# A nanobody against a strand and helical face of diaminopimelate epimerase

The surface this nanobody covers, on diaminopimelate epimerase from Jeotgalibacillus, has two parts. One is a stretch of strand near the N-terminus of the sequence used here, which may be just one domain of the enzyme. The other is a helical face near its C-terminus, where aromatic and aliphatic side chains mix with charged ones.

Target sequence: MFEDFRFYFDIHQVVATETDAYTVYVKTRILDHEKKEYFEGIVRVDLNPVGIFPKPADIAKSVAPNDLRRKLGMEIKRYIKPQRRFLYELA

Starting nanobody: QVQLQESGGGLVQAGGSLRLSCKASGITSSFSPMTWYRQAPGKERELVALIYGSGNTATVDSVKGRFTISRDNVQNTVYLEMNNLKPEDTAVYYCNALDWYIDTDYWGQGTQVTVSS

Co-folded model of the target and the binder:
Amino acid sequence: MFEDFRFYFDIHQVVATETDAYTVYVKTRILDHEKKEYFEGIVRVDLNPVGIFPKPADIAKSVAPNDLRRKLGMEIKRYIKPQRRFLYELA
Amino acid sequence: QVQLQESGGGLVQAGGSLRLSCKASGITSSFSPMTWYRQAPGKERELVALIYGSGNTATVDSVKGRFTISRDNVQNTVYLEMNNLKPEDTAVYYCNALDWYIDTDYWGQGTQVTVSS
């Protein structure tokens, strides 16, 4: 359903919260299948040794359909995971 | 198709300066961040500096205050300005681009920096 939606991400800020734990403020922009802006805003993502956890409340405020919420969560994790090694340098 | 070409390395005396360039081609919107690494003989490759599209940058503690990373999006070029160079900065410097969508790093061939005492 949302396969043609485009997701653009950038790192706005990284804040250390505990030892080996961080909150990443991800600037998020979503375009629909007509290239119109569907959403632009910040989605917070918690990082800790267990994993990568986009905040559910931020996802819920950004998009309404459950399928799109799941897609956003997956895309943000895909964005964070390969660059995780750099993010503590921005804290 | 993605190509990174470093330049600007050379031999310089301690206290001197160099500016490295990384010319990128084939880069798309999924490429972030751009980084500089270095590798001294017998050591592992280590991060030096990084830059995000937002303009966020970071440098590792050992070069903080001496090295500055920047980019020119028109020329698709990332720079590393190196000042107050020390013998311990001697290394091959590599440019790296991360395609986060496919979790793939792309590397240049490297440029040698040699700092004599």

Numbering runs sequentially along each chain, with no antibody scheme. The target's strand spans F7 to V14 and its helical face E75 to L90. The binder's CDR2 lies along the strand and reaches across to target Q83, F86 and L90, while CDR3 covers target F9 and the region from R78 to R85. CDR1 and a little framework complete the footprint.

All structures and outcomes here are computed predictions, and none has been measured. Each mutant is built on the running best and compared with it.

## CDR2 along the strand

The first mutant combines N56→H and D103→P. Binder N56 hydrogen-bonds to the backbone of target I11 and H12, and binder D103 rests against target P82. With these changes, the binder is predicted to grip the target far worse. No reliable pose emerges, so there are no new contacts to read and no way to apportion the loss.

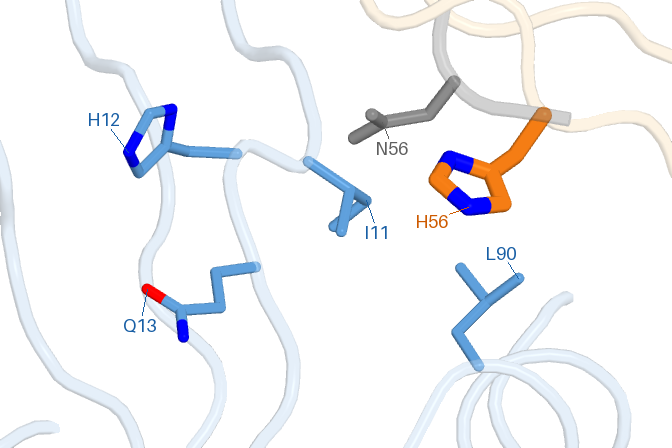
N56→H beside target I11, H12, Q13 and L90, with the old side chain gray, the new one orange and target residues blue. Each close-up shows one of several predicted models, with close polar atoms joined by dashes; the description keeps to bonds found in a majority of the models.

Next come S32→L and G53→E, at binder positions that only graze target Q83 and D10, respectively. Predicted engagement of the target wanes sharply. Neither new side chain finds a lasting contact. Glutamate may be repelled by the nearby acid of target D10, though the leucine could also be responsible.

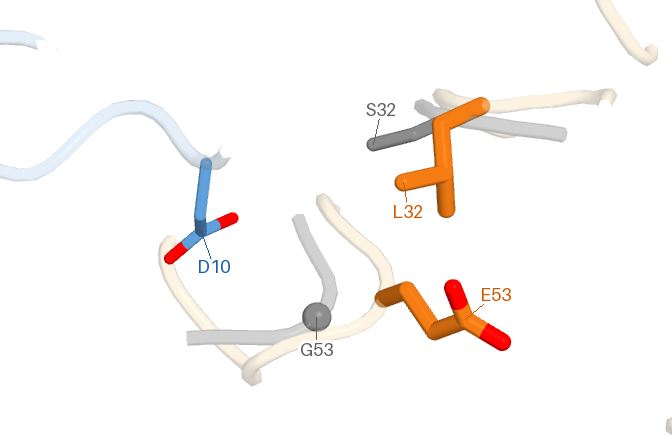
S32→L and G53→E, with target D10.

G53→P and N56→F again replace the glycine beside target D10 and the asparagine bonded to the strand backbone. Per the model, the pair probably enhances recognition of the target. Binder P53 packs against D10, and F56 spreads over target I11, H12, Q13 and V14. Binder S54 gains contact with target H12 but gives up a hydrogen bond to D10. A broad ring covering the strand plausibly repays the lost polar bonds, and proline may stiffen the loop, though their shares cannot be separated. Both changes enter the running best.

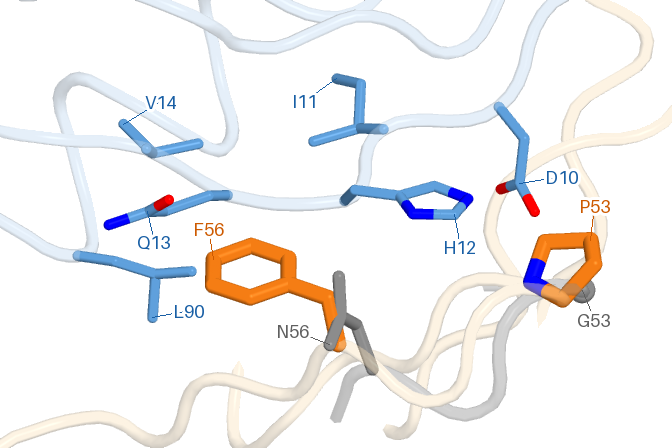
G53→P and N56→F, with target D10 through V14 and L90.

S54→N alters a binder serine that bonds through its backbone to target D10, hydrogen-bonds to the backbone of I11 and leans on H12. The mutant is predicted to associate about as readily as the running best. Asparagine keeps only the bond to I11, while small contacts elsewhere come and go, perhaps offsetting one another. Serine stays.

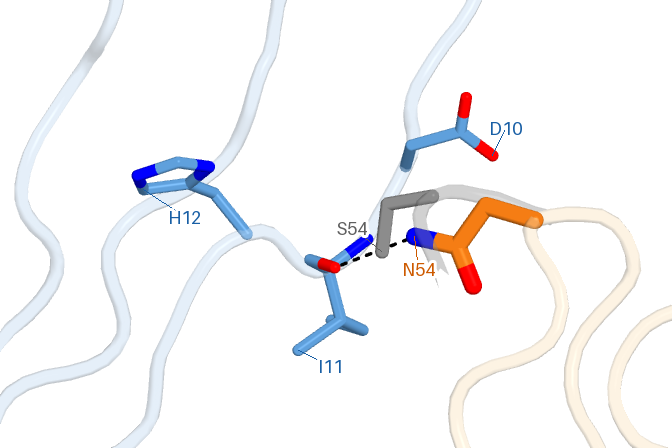
S54→N, with target D10, I11 and H12.

S54→G removes that same side chain from beside target I11 and H12. In predicted binding, this mutant matches the running best. Glycine retains just the backbone bond to target D10, suggesting that the serine hydroxyl adds little. Both S54 mutants also lose the contact between binder S29 and target Y8 with no evident cost. The running best is unchanged.

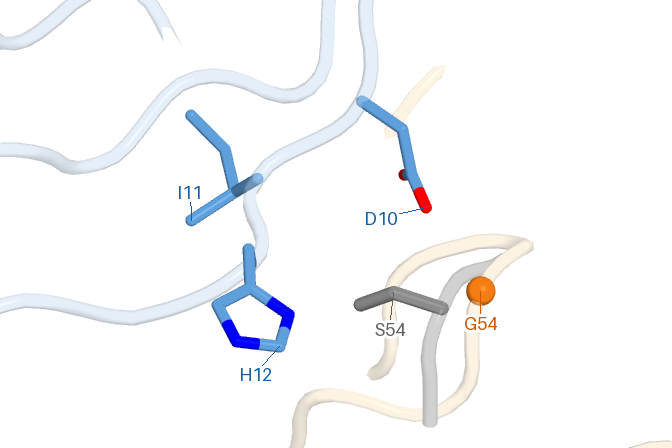
S54→G, with target D10, I11 and H12.

## Across the strand and the helical face

Y52→H is paired with D103→G. Binder Y52 bridges the two surfaces, packing against target I11 and Q83 and hydrogen-bonding to Q83, while binder D103 sits on target P82. Introduced into the running best, the pair produces a large loss in predicted binding. Histidine still reaches I11 but misses Q83, and glycine only brushes P82. The shorter ring may fail to span the gap, although the glycine could contribute too.

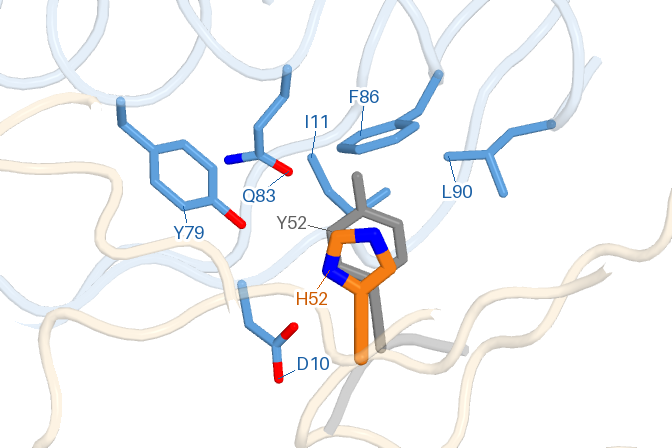
Y52→H, with target D10, I11, Y79, Q83, F86 and L90.

P33→L and L50→V both alter binder residues on target F86; P33 also touches Q83, and L50 touches L90. The modelled grip is much worse. Leucine at 33 keeps only Q83, valine at 50 hardly reaches either partner, and binder T35 loses F86 as well. Stripping cover from this hydrophobic patch is the likely cost, and a new hydrogen bond from binder Y37 to target R85 does not make up for it.

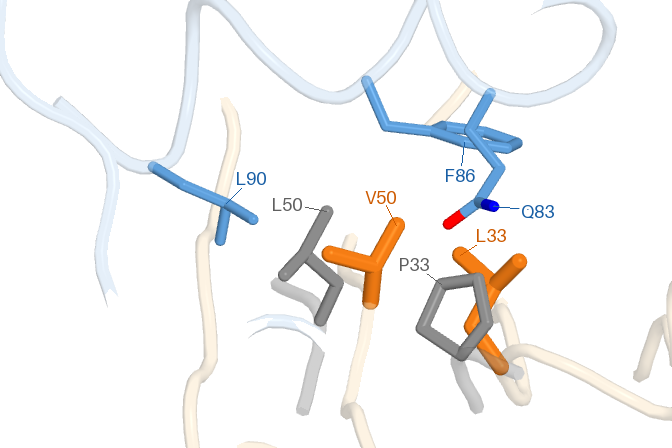
P33→L and L50→V, with target Q83, F86 and L90.

In CDR3, W100→L and Y101→Q replace two aromatics. Binder W100 lies against target F9, R78 and Y79, and Y101 against R78. Predicted engagement wanes. Leucine settles on target Y79, P82 and Q83, leaving F9 and R78, and glutamine has no stable partner. Leucine probably cannot reproduce the reach of the indole from helix to strand, though that change is not tested alone.

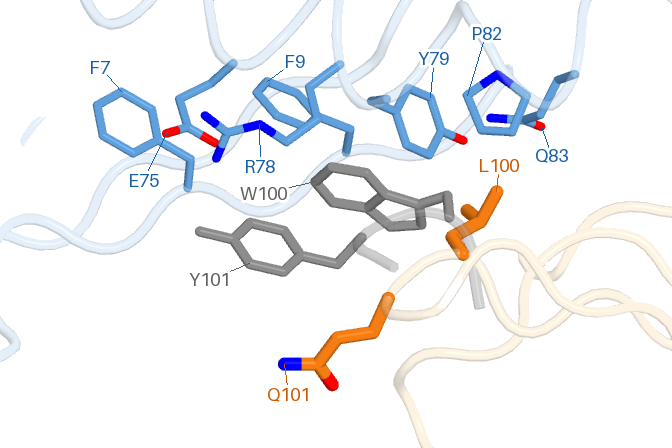
W100→L and Y101→Q, with target F7, F9, E75, R78, Y79, P82 and Q83.

S54→V and A58→P change the binder serine beside target D10, I11 and H12 and an alanine now resting on target L90. Per the model, they probably impair recognition severely. Valine keeps the backbone bond to D10 and packs against it, and proline still meets L90. Glycine at 54 sheds the same I11 and H12 contacts without penalty, so the contacts explain little. Strain from the branched valine or the proline is a possibility.

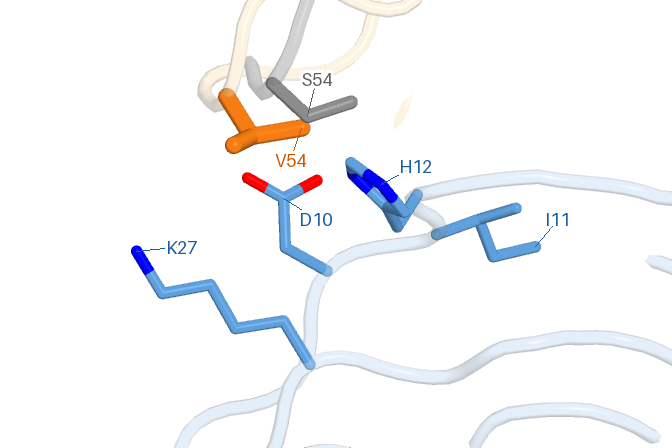
S54→V, with target D10, I11, H12 and K27.

S32→V comes with Y52→R. Binder S32 skims target D10, Y79 and Q83, and Y52 links I11 to Q83. This mutant is expected to associate far less readily than the running best. Valine makes no lasting contact, arginine keeps only I11, and binder P33 comes away from target Q83 and F86. Arginine has length, but perhaps lacks the rigid ring that this position needs; valine may also disturb CDR1.

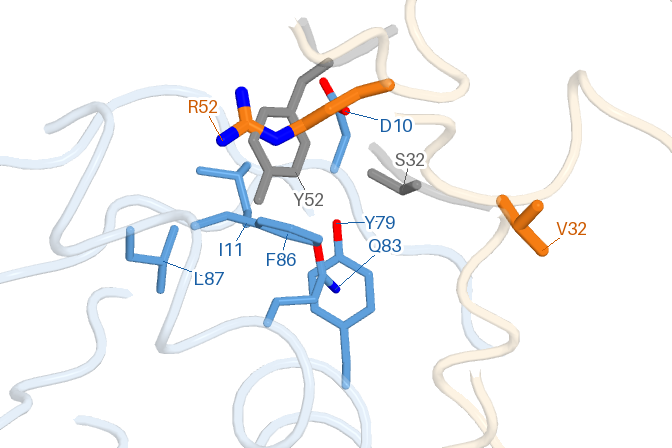
S32→V and Y52→R, with target D10, I11, Y79, Q83, F86 and L87.

P33→V and Y101→E replace the binder proline on target Q83 and F86 and the tyrosine on target R78. The mutant matches the running best in predicted binding. Valine holds on to F86, and E101 makes a backbone hydrogen bond with R78, though no salt bridge. Unless the two effects cancel, neither the proline nor the tyrosine ring is essential. Neither change is kept.

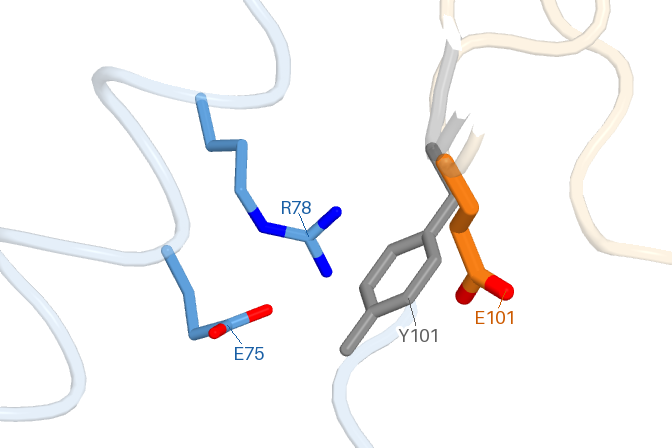
Y101→E, with target E75 and R78.

F56→I and L98→R act on opposite sides of the site. Binder F56 covers target I11 through V14, and L98 lies on target P82 and F86. Together the changes produce a large loss in computed binding. Isoleucine touches I11 and L90 but leaves the rest of the strand, while arginine scarcely meets P82 and loses F86. Both shrink a nonpolar contact, so either could account for the result.

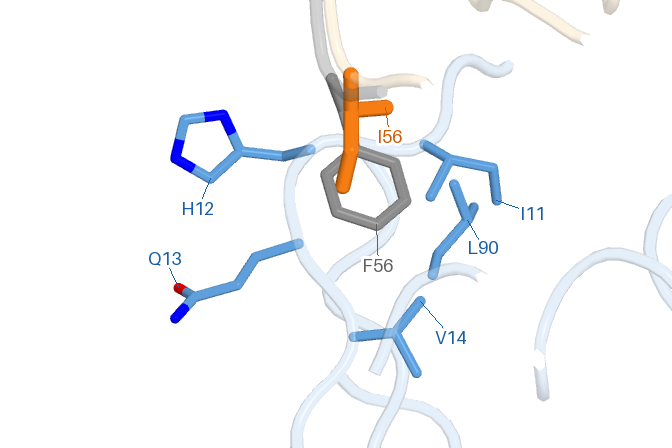
F56→I, with target I11, H12, Q13, V14 and L90.

Y52→N and T59→S shorten the binder's bridge from target I11 to Q83 and trim a threonine that grazes target L90. With them, the binder is predicted to grip worse. Serine makes no steady contact. Asparagine hydrogen-bonds to target D10 and the I11 backbone, but Q83 is lost and neighbouring binder residues 53 and 54 shed some strand contacts. New polar bonds seem an incomplete substitute for the bridging ring.

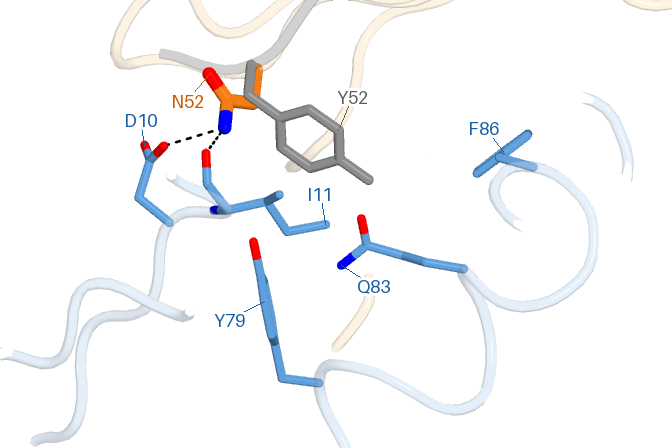
Y52→N, with target D10, I11, Y79, Q83 and F86.

## CDR3 and the margins of the site

S29→Y and W100→E replace the binder serine on target Y8 and the tryptophan on target F9, R78 and Y79. Modelled engagement falls steeply. Tyrosine finds no stable contact, and glutamate retains only Y79. Since the Y8 contact has been lost before without harm, the missing indole is the likelier cause, although the bulk added at 29 could matter.

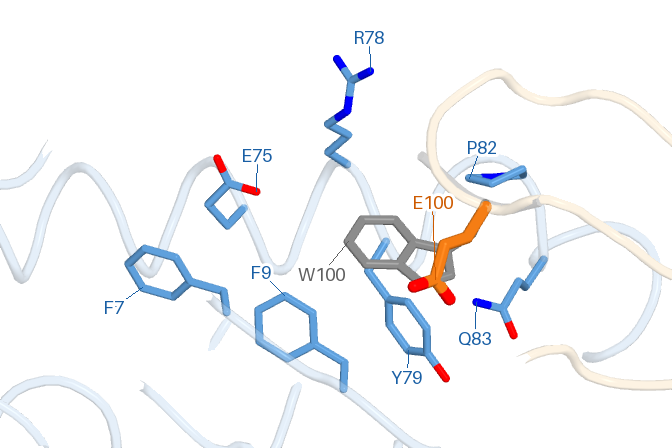
W100→E, with target F7, F9, E75, R78, Y79, P82 and Q83.

A58→L and Y101→R change the binder alanine on target L90 and the tyrosine on target R78. Per the model, they probably enhance recognition. Leucine offers L90 a larger nonpolar surface, while R101 hydrogen-bonds to the backbone of target F7 and uses its own backbone to bond to R78. Glutamate at 101 also made the R78 bond, in a mutant with no gain, so the reach to F7 or the extra packing at 58 is the more likely benefit. Both changes are carried forward.

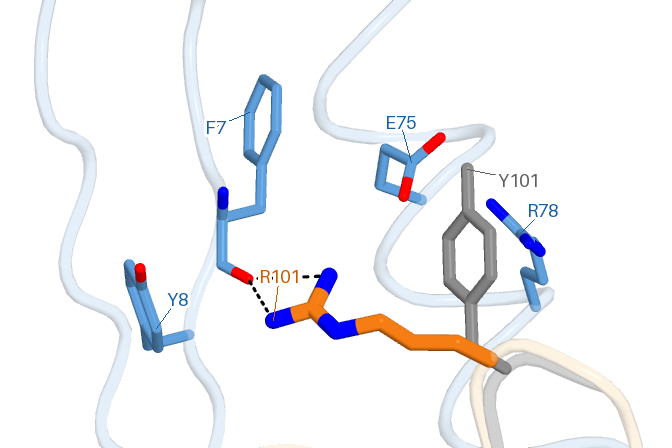
Y101→R, with target F7, Y8, E75 and R78.

Y52→W, on its own, swaps the binder ring that packs on target I11 and hydrogen-bonds to Q83. The mutant is predicted to associate more readily than the running best. Tryptophan preserves both interactions, whereas histidine, arginine and asparagine all lost Q83. Framework Y37 also gains a hydrogen bond to target E89, although binder R101 now sits near the like charge of target R78. The larger ring may fill the space between strand and helix better. W52 joins the running best.

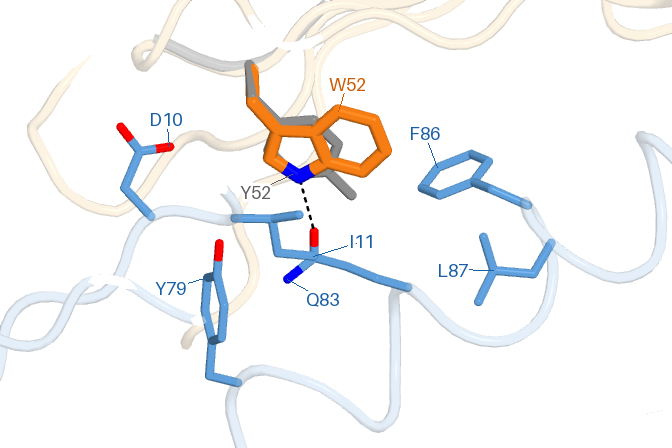
Y52→W, with target D10, I11, Y79, Q83, F86 and L87.

S54→D and F56→V alter the binder residues that together follow target D10 through V14. This mutant falls far short of the running best in predicted binding, and the model cannot place it with confidence. An acid beside target D10 and a much smaller side chain over the strand are both plausible liabilities, but there are no contacts to confirm either.

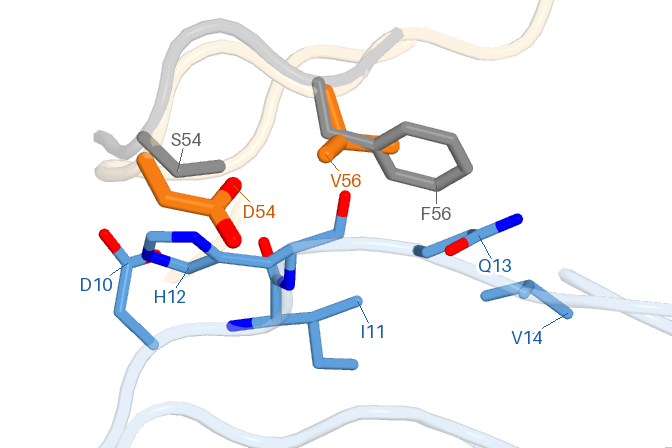
S54→D and F56→V laid onto the running best's pose, with target D10 through V14.

S29→M and L98→D replace the binder residues on target Y8 and on target P82 and F86. They produce a large loss in predicted binding. Methionine has no steady partner, and aspartate keeps P82 but loses F86, as does binder P33. Framework contacts with target E89 also disappear. Arginine at 98 lost F86 too, which suggests that charge of either sign suits this spot poorly.

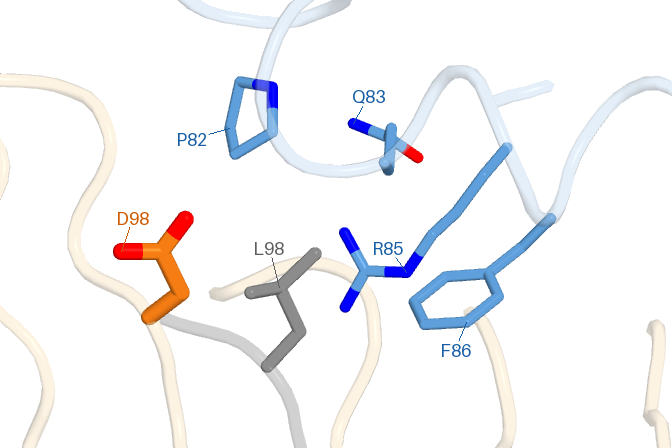
L98→D, with target P82, Q83, R85 and F86.

S32→K and D105→G change the binder serine skimming target D10, Y79 and Q83 and the aspartate salt-bridged to target R85. The predicted grip is far worse. Neither replacement holds a contact, and binder P33 leaves target Q83 and F86, even as binder W52 and L58 pick up target L87. The broken salt bridge is an obvious suspect, but every mutant with a larger residue at 32 has fared badly, so the lysine may share the blame.

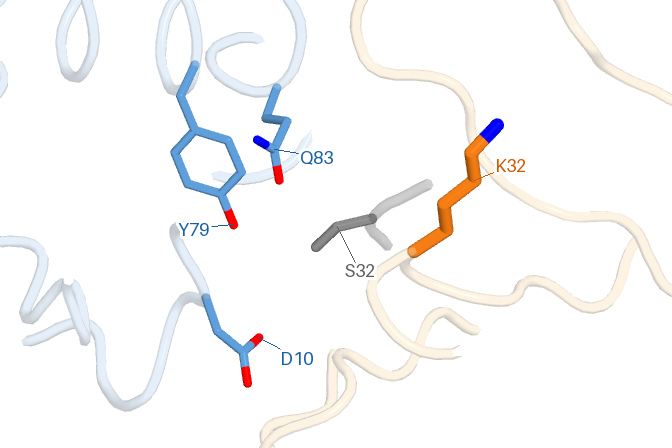
S32→K, with target D10, Y79 and Q83.

## The whole interface

The best design overall carries Y52→W, G53→P, N56→F, A58→L and Y101→R. It is predicted to bind far better than the starting nanobody, with a confidently modelled interface.

Final nanobody: QVQLQESGGGLVQAGGSLRLSCKASGITSSFSPMTWYRQAPGKERELVALIWPSGFTLTVDSVKGRFTISRDNVQNTVYLEMNNLKPEDTAVYYCNALDWRIDTDYWGQGTQVTVSS

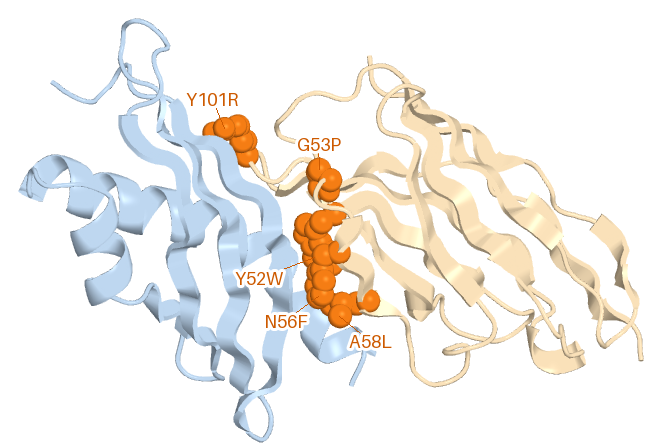
The final complex, with the target pale blue, the binder pale orange and side chains that differ from the start as orange spheres.

The predictions favor large aromatics at three binder positions: tryptophan at 52 between target I11 and Q83, phenylalanine at 56 over target I11 to V14, and tryptophan at 100 against target F9, R78 and Y79. Only the preference at 52 rests on an isolated change; the others are inferred from pairs.

On the helical face, they favor nonpolar cover for target P82, F86 and L90, supplied by leucines at binder 47, 50, 58 and 98, with proline or perhaps valine at 33. At the edges, they support proline at 53 against target D10, arginine at 101 reaching the target F7 backbone, and keeping aspartate at 105 opposite target R85. Binder position 54 accepts serine, glycine or asparagine.

The predictions argue against shrinking the aromatics or L50, putting charge at 98, placing acids beside target D10, or enlarging binder S29 and S32. Those warnings all come from paired changes. What this target appears to want is broad, well-fitted packing across both strand and helix, with a few polar bonds to hold it in place.